Side-chain replacements in a minibinder against Diedel

The target was the protein Diedel from Drosophila melanogaster.

Target sequence: ECCTSRELVEFKMDRGDCEAVRAIENYPNGCEVTICADGVAQLGAYCGQGSCNIFGCNCDGGCLSGDWSQEFVRRNQQYGIQIIKVTRLPF

Starting binder sequence: SNLNPAEERVLAAIMKKYPSLYDDMKQFVHHKMQNGVSDDGIRAIVKEPARAKLTDDQAEIMLRAVFADLRQ

Predicted complex (target, then binder):
Amino acid sequence: ECCTSRELVEFKMDRGDCEAVRAIENYPNGCEVTICADGVAQLGAYCGQGSCNIFGCNCDGGCLSGDWSQEFVRRNQQYGIQIIKVTRLPF
Amino acid sequence: SNLNPAEERVLAAIMKKYPSLYDDMKQFVHHKMQNGVSDDGIRAIVKEPARAKLTDDQAEIMLRAVFADLRQ
Repeated sequence: ECCTSRELVEFKMDRGDCEAVRAIENYPNGCEVTICADGVAQLGAYCGQGSCNIFGCNCDGGCLSGDWSQEFVRRNQQYGIQIIKVTRLPF
Repeated sequence: SNLNPAEERVLAAIMKKYPSLYDDMKQFVHHKMQNGVSDDGIRAIVKEPARAKLTDDQAEIMLRAVFADLRQ
């Protein structure tokens, strides 16, 4: 109904660069990325499957779904993701 | 509503220009209330998306009407 939730994931990678998972480097030795529930880096303003109203509600097809950071780890097993911290953003 | 007559005229003009905007804001605010976000928290987060169509003062007027509507 409203798809405004997202997660900031701070992590390390055994292999590859932060950019391989659309993350940015956070000094000194890690990466950070904002994801939707499907474990994929957020590309738009909201985590809707399709377009939303200006407040992030009534998204076409509903919200992207999944188990957030656990999905991120599963999707990226080849890089050896080690989660340091997960922060829910915004409420 | 806790709006004075000048504010009510502003709200009416906004609603005429953007017919769905009040209901869209109401839906968003209701969602945040159900997720436990305080009134001050909601005020802080509604302004950025509202800037697509409203000044901050206009958004504040509409938001106060929305809060009053949802609480009665």

All structures and binding outcomes described here were computed predictions, with no measurement to support them.

1. Predicted affinity after Q27->E, K32->L and P49->R stood above that of the starting binder, the first baseline. On the binder's second helix, Q27 had touched target C57 and hydrogen-bonded to target N58. E27 kept that bond, moved against target C2 and bonded to the backbone of target E1. L32 exchanged the lysine's hydrogen bond to target T4 for a nonpolar contact with target F91, while R49, on the third helix, met target F55 as proline had. Binder H31 also gained hydrogen bonds to the target's T4 and P90 backbone. All three replacements were carried forward.

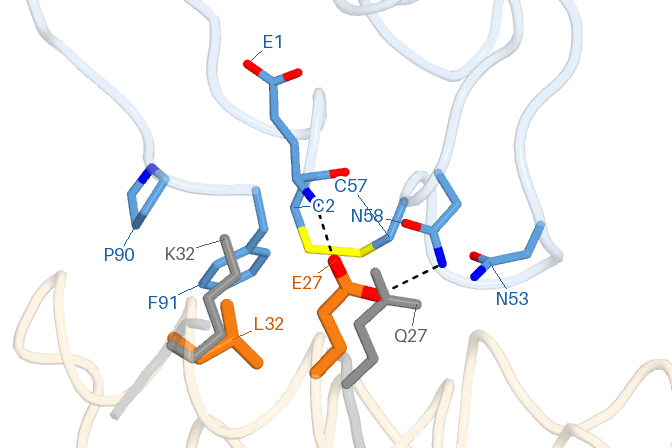
Q27->E and K32->L near target E1, C2, N58 and F91, with old side chains in gray, new ones in orange and target residues in blue. Each close-up shows one of several predicted models, with close polar atoms joined by dashes; the description keeps to bonds found in a majority of the models.

2. The variant with N35->F and K53->Y paralleled the baseline in predicted binding. F35, on the second helix, lay against target P90, and Y53, on the third, against target I54, just as their predecessors had. Binder L21 picked up target I54, but the aromatic rings found no new partners, and neither was kept.

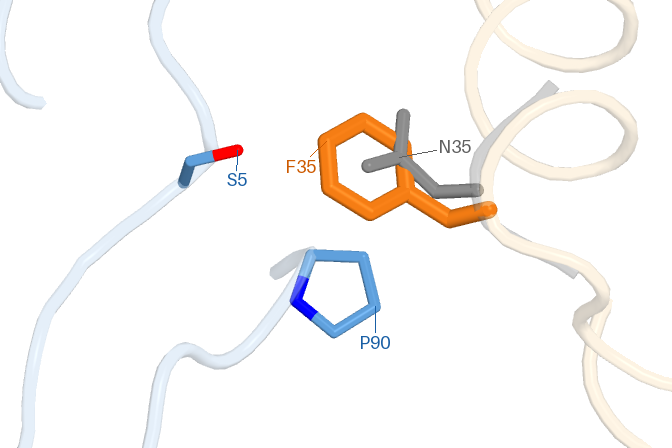
N35->F beside target S5 and P90.

3. Computed against the baseline, L21->V with V37->G was flat for binding. L21, on the second helix, had rested against target F55, whereas the shorter valine only grazed that residue and its neighbor I54. In the binder's loop, glycine gave up the contacts of V37 with target P90 and F91. Either these contacts mattered little, or a new hydrogen bond from binder D24 to target N53 offset their loss. The baseline was retained.

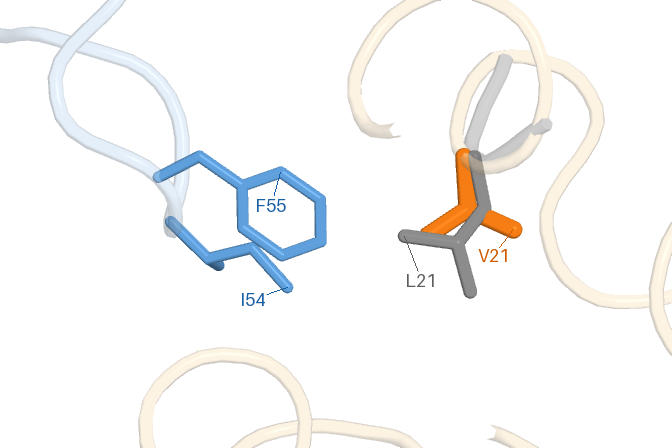
L21->V beside target I54 and F55.

4. Modelled affinity after E27->K and R49->A fell below that of the baseline. K27 still hydrogen-bonded to target N58, but shifted from target C2 to C57 and lost the bond to the target's E1 backbone. A49 stayed against target F55, while binder V37 parted from target F91. Lysine cannot accept a hydrogen bond as glutamate can, which may explain the missing bond, but the decline could not be assigned to either replacement. Both were dropped.

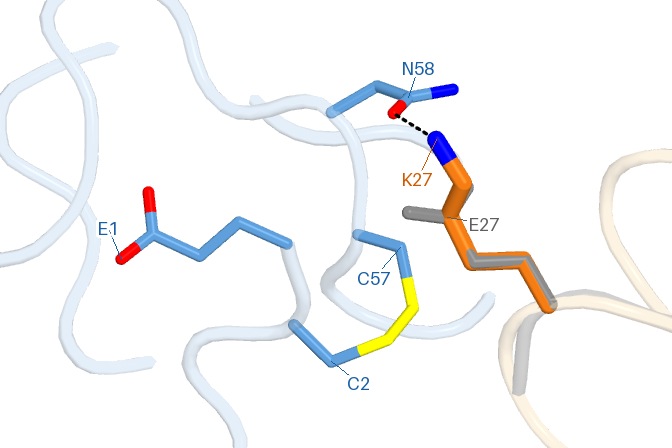
E27->K among target E1, C2, C57 and N58.

5. The design with D24->I and H31->M underperformed the baseline by a wide margin in predicted binding. I24, on the second helix, met target N53 and F55 as aspartate had. M31 touched target C2 and T4 but lacked the histidine's hydrogen bonds. Binder F28 also lost target T4, and binder R49 came near the like charge of target R6. Removing the ring at position 31, removing the charge at 24, or both, may have been responsible. Neither replacement was kept.

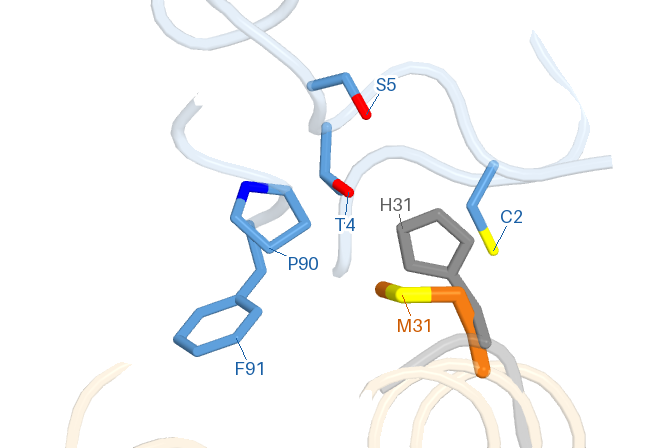
H31->M with target C2, T4, S5, P90 and F91.

6. Computed against the baseline, R49->P alone was positive for binding. The restored proline lay against target F55, as arginine had, and binder V37 lost target F91, so the contacts did not explain the gain. A compact, uncharged residue may have suited this setting better than an arginine that made no hydrogen bond to the target. This design became the baseline. Since it differed from the start only by Q27->E and K32->L, it also showed that this pair was favorable without R49.

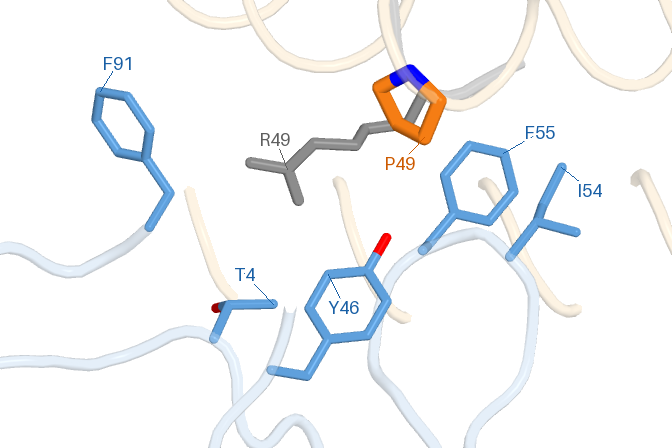
R49->P near target Y46, I54 and F55.

7. Expected affinity after H31->Y and P49->K stood below that of the baseline. Y31 preserved the histidine's interactions, added a hydrogen bond to target S5 and leaned on target P90. K49 took over the proline's contact with target F55, while binder F28 lost target T4. A polar group must shed water to bond at an interface, so an added hydrogen bond need not pay, although the cost here could have come from either replacement. The baseline was unchanged.

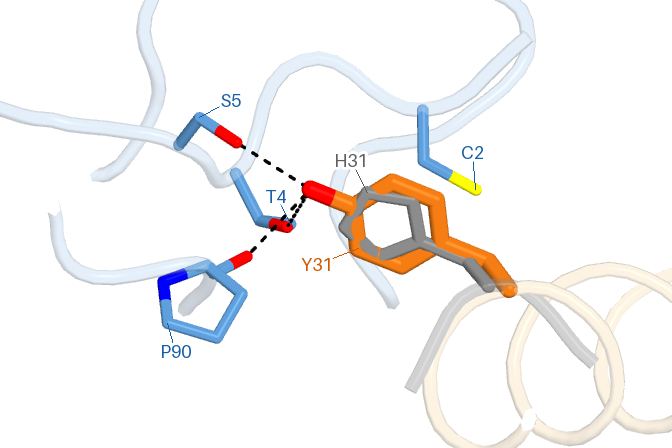
H31->Y with target C2, T4, S5 and P90.

8. The variant with S20->D and P49->R roughly matched the baseline in modelled binding. Position 20, on the second helix, made no lasting contact with the target as serine or aspartate. R49 replaced proline against target F55, and binder V37 regained target F91. Because proline had been favored over arginine in design 6, D20 may have compensated in a way the contacts did not reveal. The pair was not adopted.

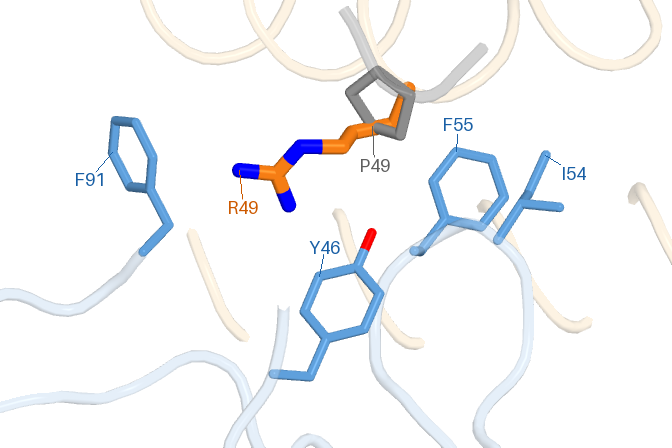
P49->R near target Y46, I54, F55 and F91.

9. Computed against the baseline, S20->D with G41->E was slightly positive for binding. Neither position 20 nor position 41, on the third helix, consistently reached the target before or after, and no other contact changed. The added negative charge, or better helix stability once glycine was replaced, might account for the small gain. Both replacements entered the baseline.

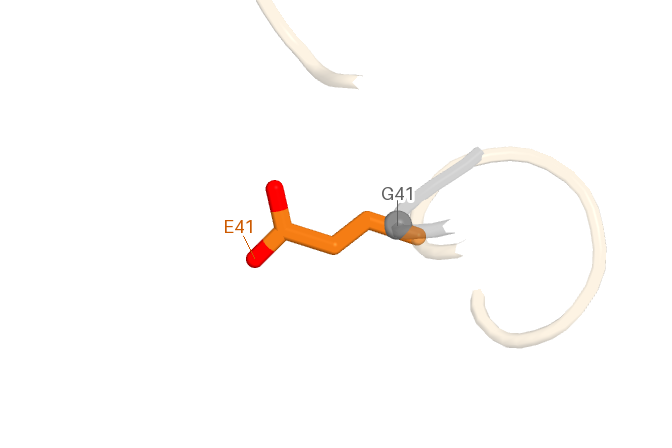
G41->E, with no target residue close enough to be drawn.

10. Predicted affinity after N35->F and P49->T stood slightly below that of the baseline. F35 kept the contact with target P90, and T49 that with target F55. Binder V37 and E41 both reached target F91, but binder A50 lost target F55. As N35->F had been part of a neutral pair in design 2, the polar, branched threonine was the likelier cause, though it was not tested alone. Both replacements were set aside.

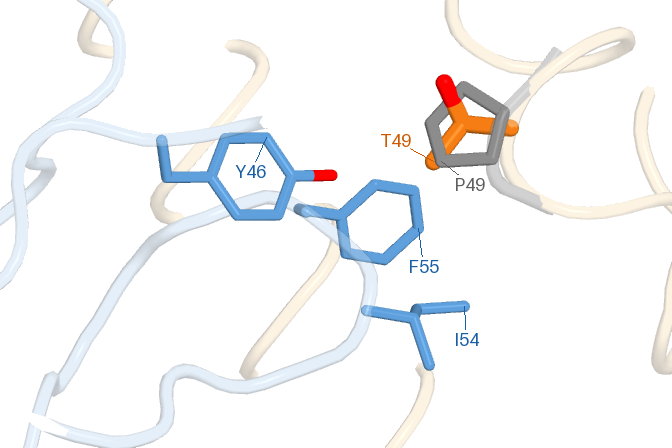
P49->T beside target Y46, I54 and F55.

11. The H31->W variant underperformed the baseline in predicted binding. Tryptophan reproduced the histidine's contact with target C2 and its hydrogen bonds to the target's T4 and P90 backbone. However, binder E27 lost target C2, and binder A50 lost target F55. The bulkier double ring probably disturbed the surrounding fit even while satisfying the same partners. The replacement was discarded.

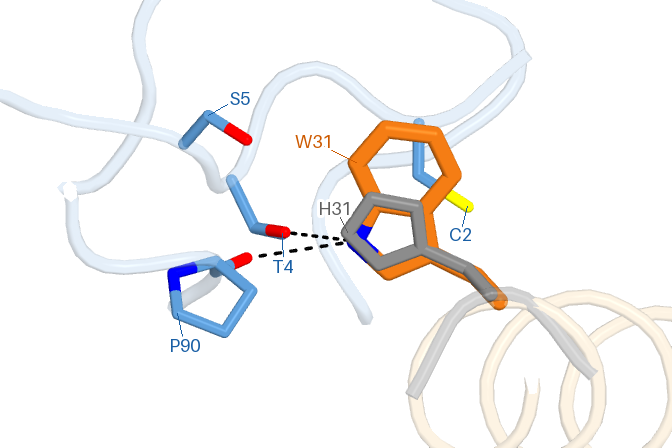
H31->W with target C2, T4, S5 and P90.

12. Computed against the baseline, L32->E with V46->F was strongly negative for binding. L32 had lain against target F91, and V46, on the third helix, had just brushed target F55. The altered binder could not be placed reliably on the target, so its contacts were unknown. A carboxylate facing an aromatic ring and a large side chain crowding a valine's space were both plausible causes. Neither replacement was carried forward.

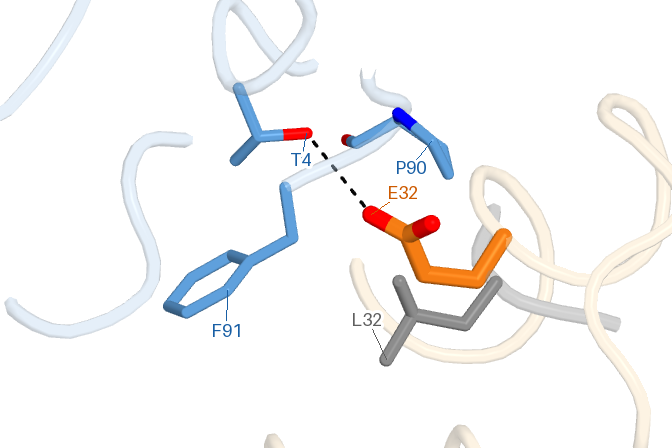
L32->E near target T4, P90 and F91.

13. Modelled affinity after H31->F and P49->R rose above that of the baseline. F31 gave up the histidine's hydrogen bonds and settled against target C2 and P90, nonpolar partners suited to a phenyl ring. R49 kept the proline's contact with target F55 and, unlike the earlier arginines at this position, also lay against target Y46 and hydrogen-bonded to it. Binder V37 gained target P90 and F91. Arginine had shown no advantage alongside H31, which suggested that phenylalanine either supplied the gain or allowed R49 to contribute. This design became the baseline.

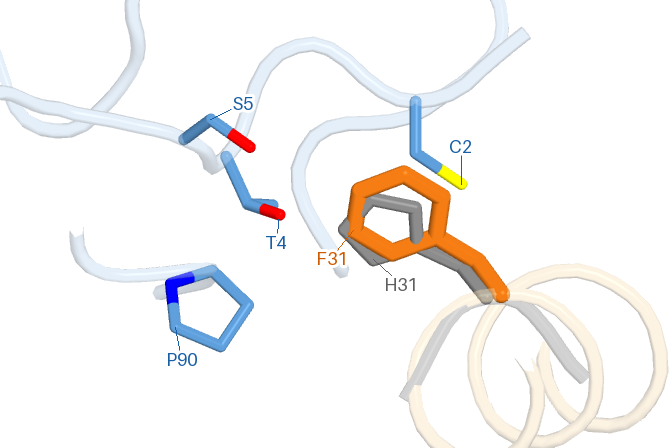
H31->F with target C2, T4, S5 and P90.

14. The design with E27->K, L32->V and A52->Y paralleled the baseline in expected binding. K27 again lost the bond to the target's E1 backbone and kept the one to N58, but this time it touched target C2 as well as C57 and N58. V32 only skimmed target F91, which leucine had reached. On the third helix, Y52 lost the alanine's faint contact with target I54. The lysine's broader contact may have balanced these losses, and the baseline was retained.

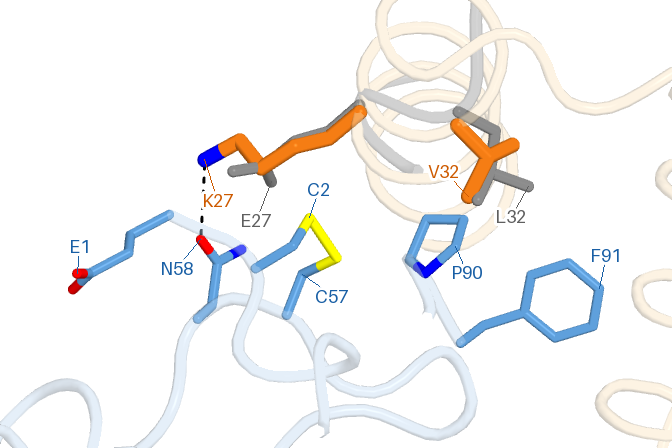
E27->K and L32->V among target E1, C2, C57, N58, P90 and F91.

15. Computed against the baseline, F28->M with K53->L was negative for binding. M28, on the second helix, met the same target residues as phenylalanine, namely T4, F55 and C57, and L53 stayed against target I54. Binder V37 lost target P90, while binder E41 and V46 gained contacts, so the changes offered no clear explanation. A flexible methionine may have filled the site less well than a flat ring, but the loss of lysine could also have mattered. Both replacements were dropped.

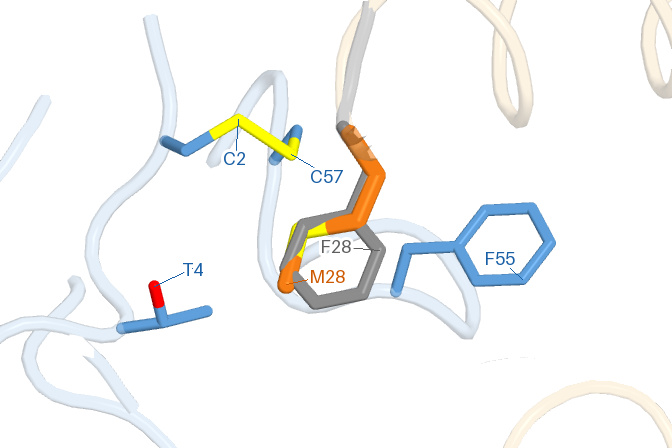
F28->M with target C2, T4, F55 and C57.

Design 13 was the best overall. It carried S20->D, Q27->E, H31->F, K32->L, G41->E and P49->R, and was predicted to bind far better than the starting binder, through a confidently modelled interface.

Final binder sequence: SNLNPAEERVLAAIMKKYPDLYDDMKEFVHFLMQNGVSDDEIRAIVKERARAKLTDDQAEIMLRAVFADLRQ

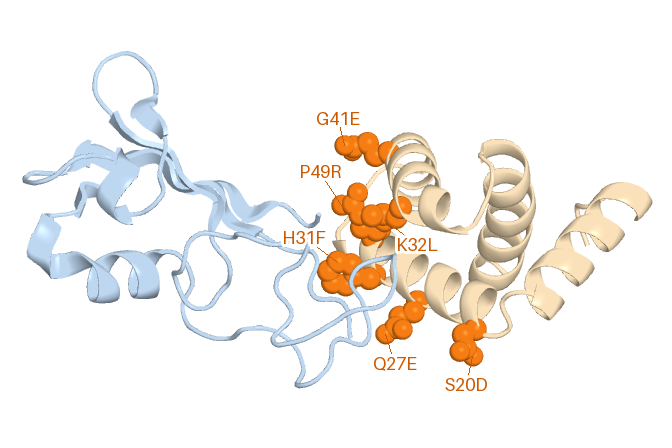
The final complex, with the target in pale blue, the binder in pale orange and the side chains that differ from the start as orange spheres.

The predictions favored a binder that covered the target's loops with a largely nonpolar helical face and a few well-placed hydrogen bonds. Binder L21, D24, M25, F28 and R49 gathered around target F55, with binder K53 against target I54, while binder L32, V37 and I45 met target F91. On the binder, the preferred combination had a glutamate at 27 bonding to target E1 and N58, phenyl rings at 28 and 31, and an aliphatic side chain at 32. Position 49 was served well by proline alongside H31, or by arginine alongside F31, where it reached target Y46. Acidic residues at 20 and 41 together added a little from outside the interface.

The clearest thing to avoid was tryptophan at binder position 31, which lowered predicted binding on its own. The heaviest penalties came from pairs: I24 with M31, and E32 with F46. Smaller ones followed K27 with A49, Y31 with K49, and M28 with L53. At position 31, the predictions appeared to favor a ring that fitted the site over one that offered more hydrogen bonds.